A phenylalanine in a target loop gives this binding site its only aromatic ring, next to a short strand and a helix rich in alanine. The target is a type II toxin-antitoxin system PemK/MazF family toxin from Alphaproteobacteria, possibly just one domain of it, and the binder is a nanobody. All structures here are models, and the effects on binding are estimates that no experiment has tested.

Target sequence: MTFEPFDVVVLPFPYSDRLAEKRRPALVVSAAGMGASLERLWVAMITTDRDRRLFGDASIGDPDAAGLPAASIIRASKIATIELTHVVRRAGRLATADQDAARLALKACAGF

Starting nanobody: EVQLVESGGGLVQAGGSLRLSCVASGISISYDIMAWYRQPPGNERDWVATILLDLTSYADSVKGRFTVSRDNAKNTLYLQMNSLEPEDTATYYCWDYSNAIWGQGTLVTVSS

Co-folded model of the target and the binder:
Amino acid sequence: MTFEPFDVVVLPFPYSDRLAEKRRPALVVSAAGMGASLERLWVAMITTDRDRRLFGDASIGDPDAAGLPAASIIRASKIATIELTHVVRRAGRLATADQDAARLALKACAGF
Amino acid sequence: EVQLVESGGGLVQAGGSLRLSCVASGISISYDIMAWYRQPPGNERDWVATILLDLTSYADSVKGRFTVSRDNAKNTLYLQMNSLEPEDTATYYCWDYSNAIWGQGTLVTVSS
Repeated sequence: MTFEPFDVVVLPFPYSDRLAEKRRPALVVSAAGMGASLERLWVAMITTDRDRRLFGDASIGDPDAAGLPAASIIRASKIATIELTHVVRRAGRLATADQDAARLALKACAGF
Repeated sequence: EVQLVESGGGLVQAGGSLRLSCVASGISISYDIMAWYRQPPGNERDWVATILLDLTSYADSVKGRFTVSRDNAKNTLYLQMNSLEPEDTATYYCWDYSNAIWGQGTLVTVSS
């Protein structure tokens, strides 16, 4: 299965609770060819924790398009490399405006 | 109380210009992902432009005609709209992606 940038996937996100790796939504931020060649994805954290604001946080304006049941935040500052085989499923894809917000946040966080 | 208040809307002839303002109170927007949306009469709300720091992105329909900017000293987001067309008639809203807050909107009517 090929994943494109701005697909929303469910996977065990690293840096979660050390008692268990919880399956969480995450945003694909790597090129589709990276998955095919290296069997890896770069993903940004998606969280429902709205109590903390970090630089690069973007609220998702259309959670239904993303396949998300609750109001959620893309945390562009929290990136992980995930093995492709650890992806449980594709939940959806960001709507265009949310893609643009995420793109700006990722660019700012990456320093390019 | 956190608020976004838009102003600057009005009636303008095709080919004209307007500058919209969105003043934020109760929170600083200097590091927030901010956006402009518009809702044409009888239609869905459409994305217009997004800004984070000096990074900007625009919908194809407004590229080259609209410019989003901010004045951090005044805690204000701007939308400069040039070469206005009747299709630009809409209520314009500012949106804070970082805090998930909408403004109340300001009406722009572009006559033929």

Residues are numbered sequentially along each chain, without an antibody numbering scheme. Every change is in the binder, and each mutant is made from and compared with the baseline, the best design so far.

Binder Ile33, in CDR1, rests against target Ala58 and Ala101. What does I33H do?

Prediction: The mutant is inferior by the score, and it has no reliable docked position. A polar ring is probably a poor substitute for an aliphatic side chain between these methyl groups.

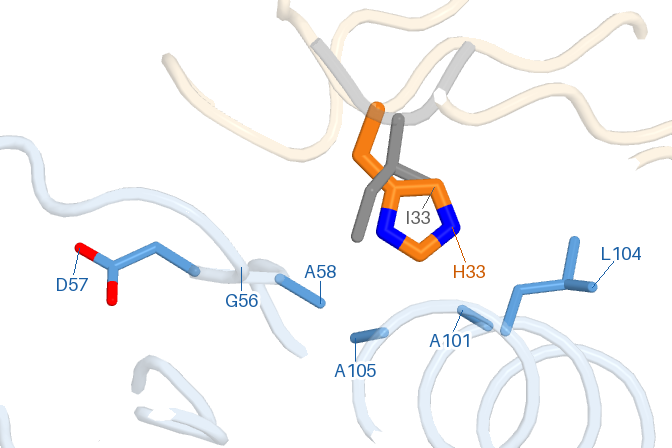
I33H near target Ala58 and Ala101, with the old side chain gray, the new one orange and target residues blue. In every panel, a dashed line is a polar contact in that particular model; the text follows the consensus of the predictions, so the two can differ.

Binder Thr56, in CDR2, only grazes target Leu104. How does T56S fare?

Prediction: The score is essentially unchanged, so threonine stays. Serine grazes the same leucine, suggesting that the missing methyl contributes little. Elsewhere, binder Tyr37 loses contact with target Ala97.

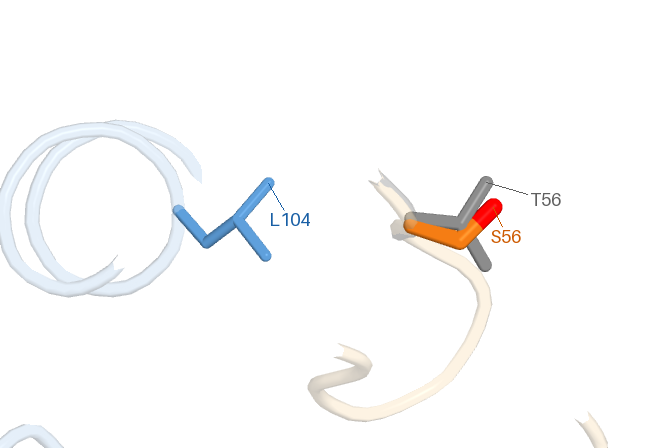
T56S beside target Leu104.

In CDR3, binder Ala100 makes faint contact with target Ser59. What follows from A100I?

Prediction: The change is computed to be unfavorable, and the model cannot place the binder with confidence. A larger, branched side chain may disturb the loop, though the contacts do not settle the cause.

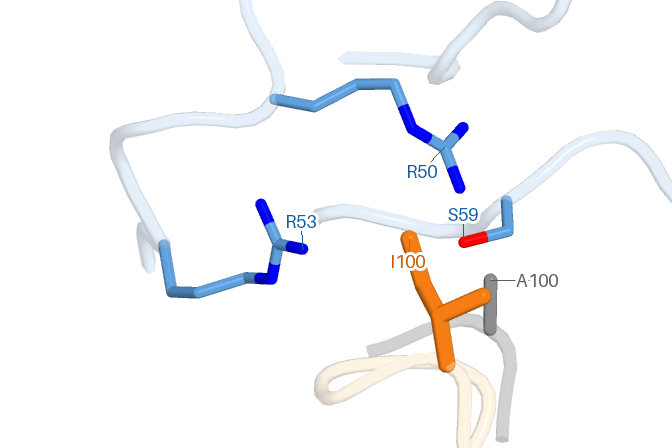
A100I with target Arg50, Arg53 and Ser59.

Binder Ser98, also in CDR3, brushes target Arg53, Asp57 and Ser59. What is the effect of S98T?

Prediction: This mutant is superior by the score and becomes the baseline. The backbone of Thr98 hydrogen-bonds to target Arg53, and its hydroxyl to the backbone of target Asp57. The added methyl likely helps hold the residue in a bonding orientation.

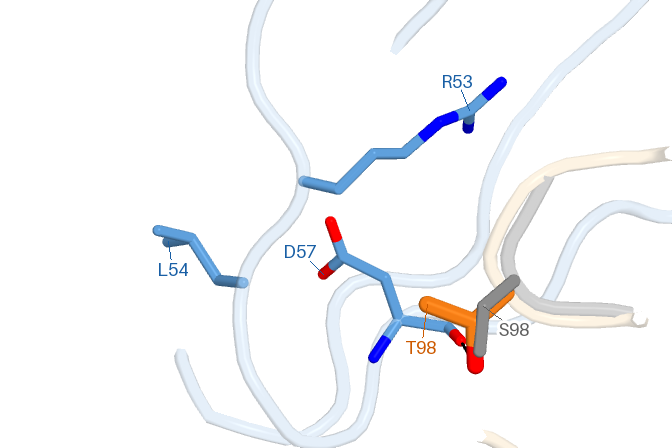
S98T with target Arg53, Leu54 and Asp57.

Binder Thr50, in CDR2, lies against Leu104 on the target helix. What happens with T50D?

Prediction: The change is computed to be highly unfavorable. Aspartate still meets the leucine, but pressing a carboxylate against hydrocarbon probably strips it of water without compensation. Nearby target Asp100 may also repel it.

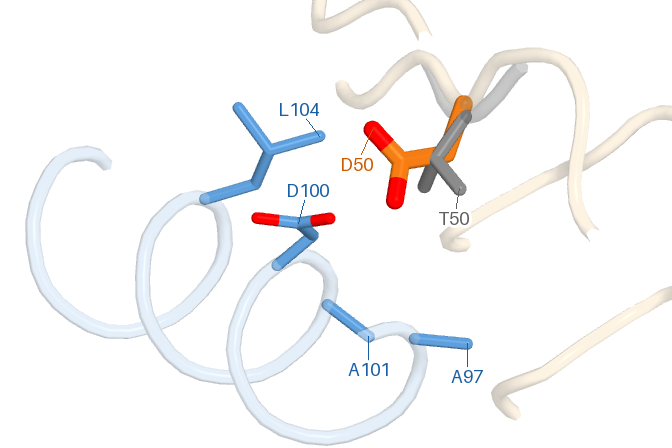
T50D facing target Asp100, Ala101 and Leu104.

At the end of CDR2, binder Ser57 lightly touches target Asp100 and Leu104. Where does S57P lead?

Prediction: The mutant is far inferior by the score, with no dependable binding geometry. Proline removes a backbone hydrogen-bond donor and restricts the chain, which may distort this part of the binder.

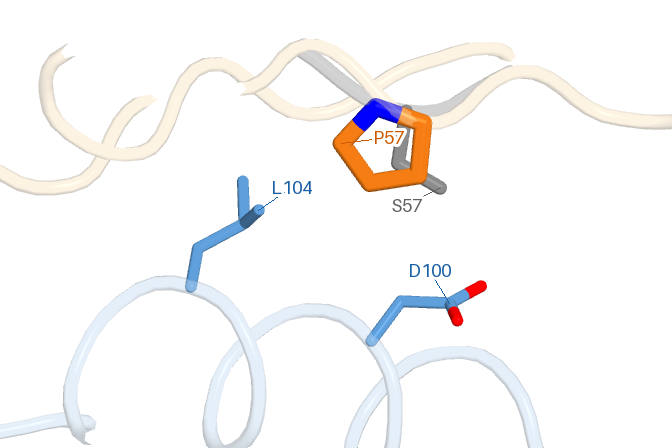
S57P laid onto the earlier design's pose, near target Asp100 and Leu104.

In the current baseline, binder Asn99 of CDR3 just reaches target Arg53. What does N99K bring?

Prediction: The change is computed to be favorable and is carried forward. Lysine only skims target Arg53 and Ser59, while binder Thr98 gains packing against target Asp57. The benefit may be indirect, since lysine's own contacts do not explain it.

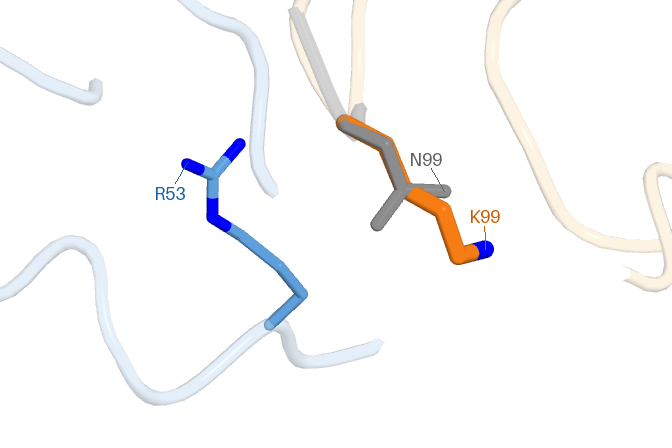
N99K near target Arg53.

Binder Leu52, in CDR2, sits against target Leu104, Ala105 and Ala108. What comes of L52R?

Prediction: By the score, the mutant is greatly inferior, and its placement on the target is uncertain. This nonpolar helix face probably offers neither room for a long side chain nor a partner for its charge.

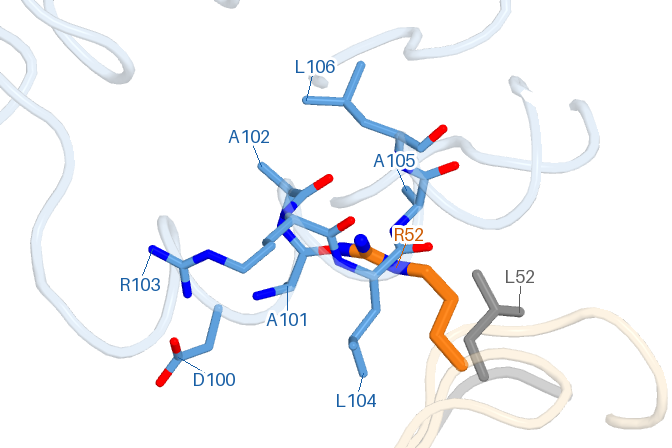
L52R laid onto the earlier design's pose, by the target helix from Asp100 to Leu106.

Binder Ser57 still has only light contact with target Asp100 and Leu104. How does S57I compare?

Prediction: This change is computed to be strongly unfavorable. Isoleucine packs against both residues, but binder Tyr97 loses its packing on target Ser59. Extra bulk here may nudge the binder out of position, so closer contact need not mean a better fit.

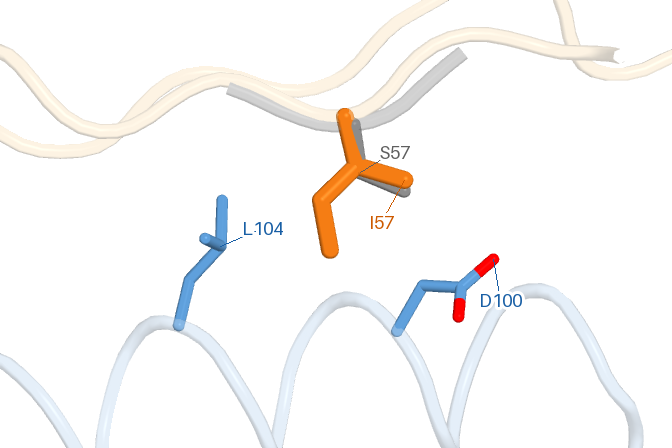
S57I with target Asp100 and Leu104.

Binder Thr98 packs against target Arg53 and Asp57 and hydrogen-bonds to both. What is the result of T98A?

Prediction: The mutant proves much inferior by the score. Alanine keeps the backbone bond to target Arg53 but loses the packing and the bond to target Asp57, which likely explains the drop. New contacts of binder Ile33 with target Ala105, and of binder Tyr97 with target Ala58, do not compensate.

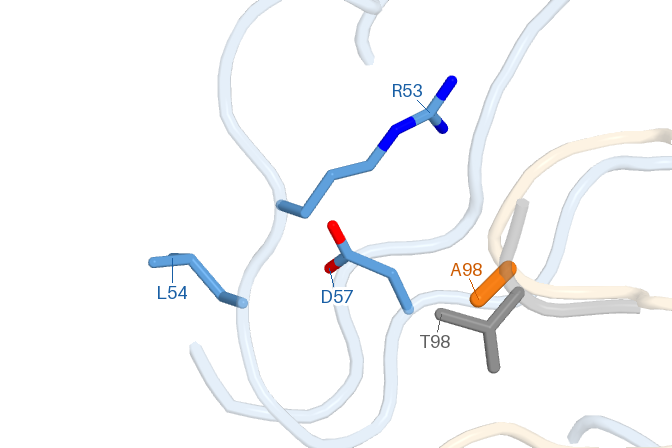
T98A with target Arg53, Leu54 and Asp57.

Binder Ser57 remains in glancing contact with target Asp100 and Leu104. What about S57G?

Prediction: Glycine is superior by the score and joins the baseline. It only brushes target Asp100, Arg103 and Leu104. Together with the proline and isoleucine results, this suggests that the position benefits from minimal bulk or a freer backbone.

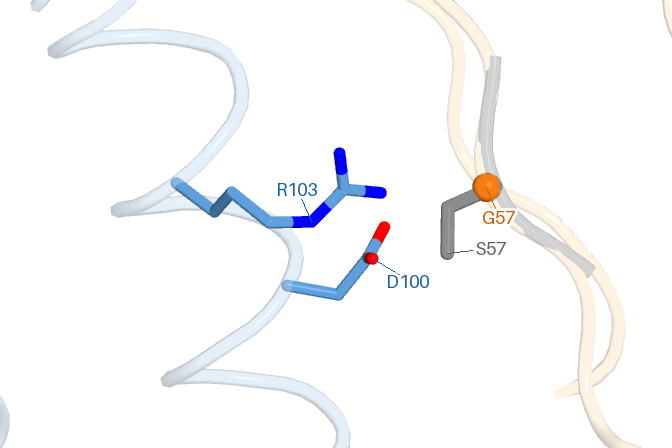
S57G near target Asp100 and Arg103.

Binder Leu53, in CDR2, leans on the target's loop phenylalanine, Phe55. What does L53F do there?

Prediction: The change is computed to be very unfavorable. The new ring touches target Phe55 and Ala108, but binder Leu52 loses target Ala105 and binder Thr98 stops packing on target Asp57. The larger side chain seems to unseat other parts of the interface.

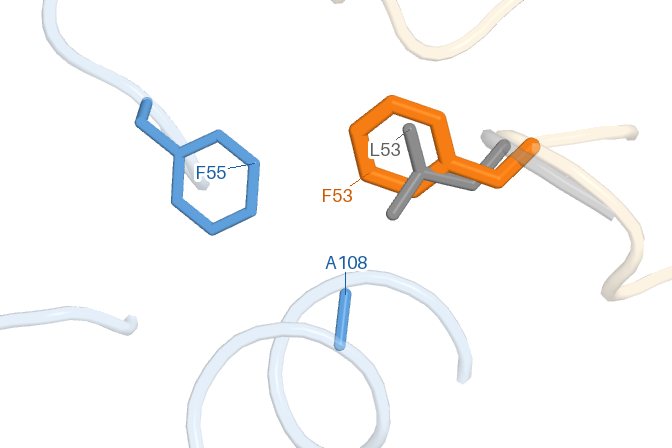
L53F with target Phe55 and Ala108.

Binder Tyr97, in CDR3, hydrogen-bonds through its backbone to target Ser59 and through its hydroxyl to target Ala97 and Asp98. It also packs on target Ser59 and Ala101. How does Y97N turn out?

Prediction: The mutant is inferior by the score. Asparagine still bonds to and packs on target Ser59, but appears too short to bridge from the strand to the helix. Packing is also lost between binder Ile33 and target Ala101, and between binder Thr98 and target Asp57.

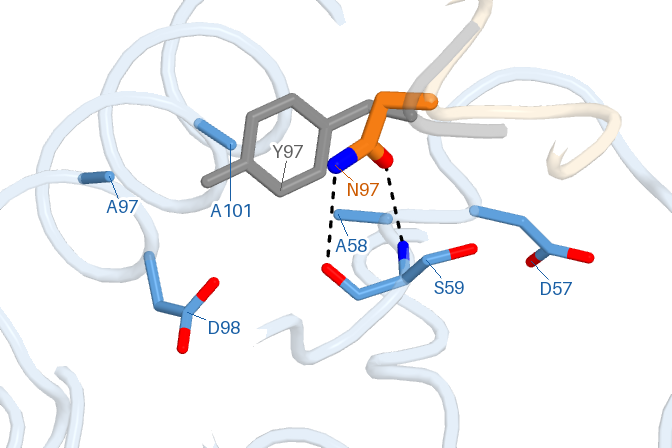
Y97N with target Ser59, Ala97, Asp98 and Ala101.

Binder Leu52 continues to cover target Leu104, Ala105 and Ala108. What happens with L52Y?

Prediction: A large unfavorable effect is computed. Tyrosine keeps those contacts and reaches target Gly56, hydrogen-bonding to its backbone. However, binder Tyr31 comes off target Phe55, and binder Thr98 no longer packs on target Asp57. Like arginine, tyrosine is probably too big for this spot.

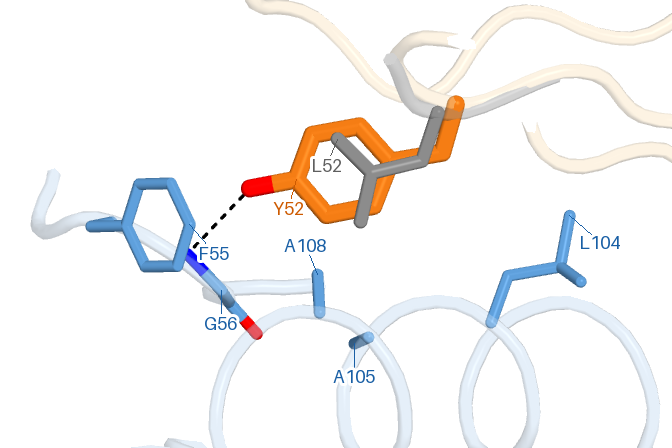
L52Y with target Gly56, Leu104, Ala105 and Ala108.

Binder Thr98 now hydrogen-bonds to target Arg53 and Asp57 and packs against the latter. What does T98S do in this setting?

Prediction: Serine is inferior by the score. Both bonds disappear, leaving faint contacts with target Arg53, Asp57 and Ser59. Since alanine also falls short, threonine's hydroxyl and methyl seem to work together.

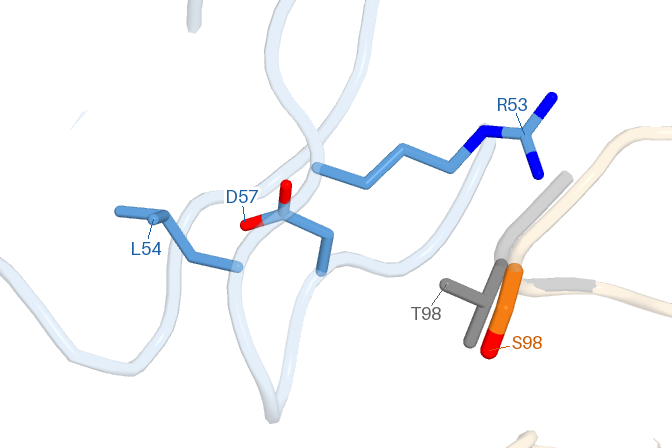
T98S with target Arg53, Leu54 and Asp57.

Binder Ile33 still spans target Ala58 and Ala101. What is the outcome of I33L?

Prediction: The change is computed to be unfavorable. Leucine keeps target Ala101 but misses target Ala58. Binder Thr98 also loses its packing on target Asp57, although binder Tyr37 regains target Ala97. With histidine inferior too, isoleucine's shape appears to matter as well as its hydrophobicity.

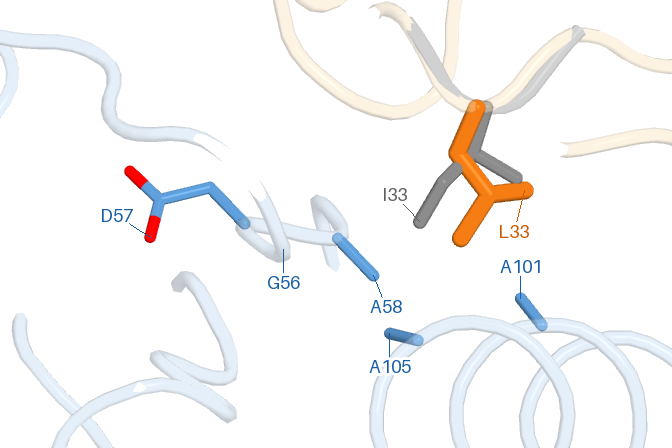
I33L with target Ala58, Ala101 and Ala105.

In CDR1, binder Tyr31 lies against target Phe55. How does Y31N perform?

Prediction: The change is computed to be about neutral, and tyrosine is retained. Asparagine also packs on the phenylalanine, so this contact does not seem to require an aromatic partner.

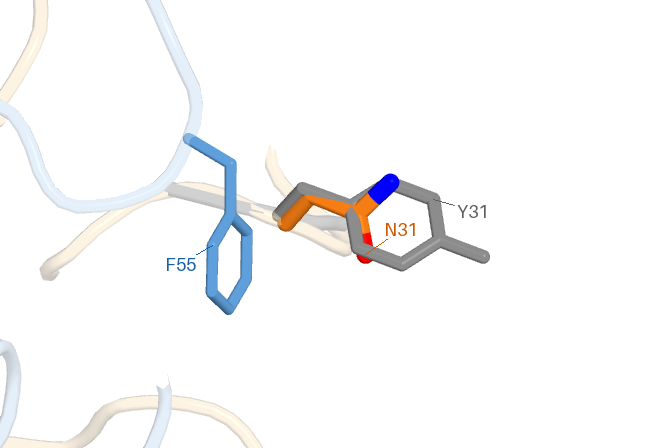
Y31N beside target Phe55.

Binder Leu55, in CDR2, packs against target Leu104, Lys107 and Ala108. What results from L55W?

Prediction: The mutant is far inferior by the score. Tryptophan lands on a different patch, hydrogen-bonding to target Thr48 and packing on it and on target Arg50 and Ala70. The indole may be too bulky for the original arrangement against the helix.

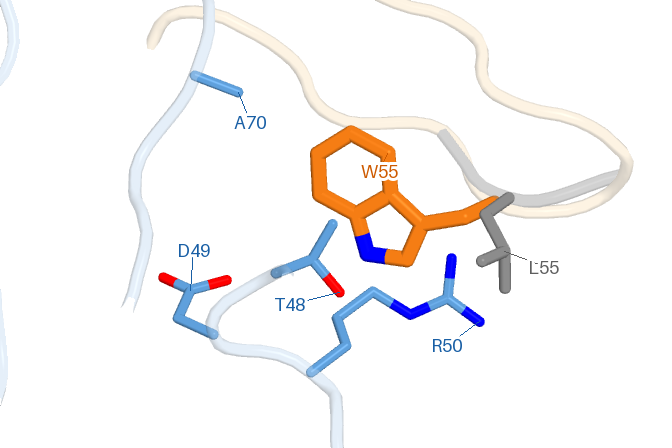
L55W near target Thr48, Arg50 and Ala70, with the old binder laid onto the new pose.

The best design carries S57G/S98T/N99K. It is far superior to the starting nanobody by the score, and its interface is predicted with confidence.

Final nanobody: EVQLVESGGGLVQAGGSLRLSCVASGISISYDIMAWYRQPPGNERDWVATILLDLTGYADSVKGRFTVSRDNAKNTLYLQMNSLEPEDTATYYCWDYTKAIWGQGTLVTVSS

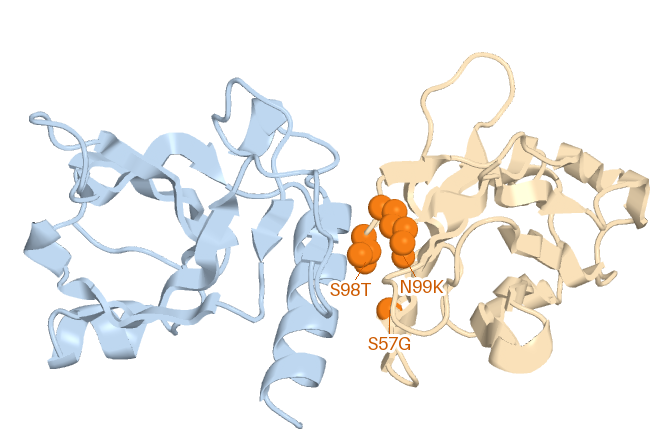
The final complex, with the target pale blue, the binder pale orange and side chains that differ from the start as orange spheres.

Against the target helix, the predictions favor uncharged side chains of moderate size. Binder Leu52 and Leu55 cover the patch around target Leu104 and Ala108, with Thr50 alongside, while binder Ile33 fits between target Ala58 and Ala101. Framework Trp47 also meets the helix, though no mutant tests it. At target Phe55, leucine is preferred to phenylalanine at binder position 53, while position 31 accepts tyrosine or asparagine.

Along the target's loop and strand, the predictions favor well-placed hydrogen bonds. Binder Tyr97 links target Ser59 to the helix, and binder Thr98 engages target Arg53 and Asp57. At the margins, glycine is preferred at binder position 57 and lysine at 99, the latter for unclear reasons.

The models argue against charge at binder positions 50 and 52, large rings at 52, 53 and 55, proline or isoleucine at 57, and isoleucine at 100. They also disfavor trimming Tyr97 or Thr98 and swapping Ile33 for histidine or leucine. A new contact is worth judging by what it costs the rest of the interface.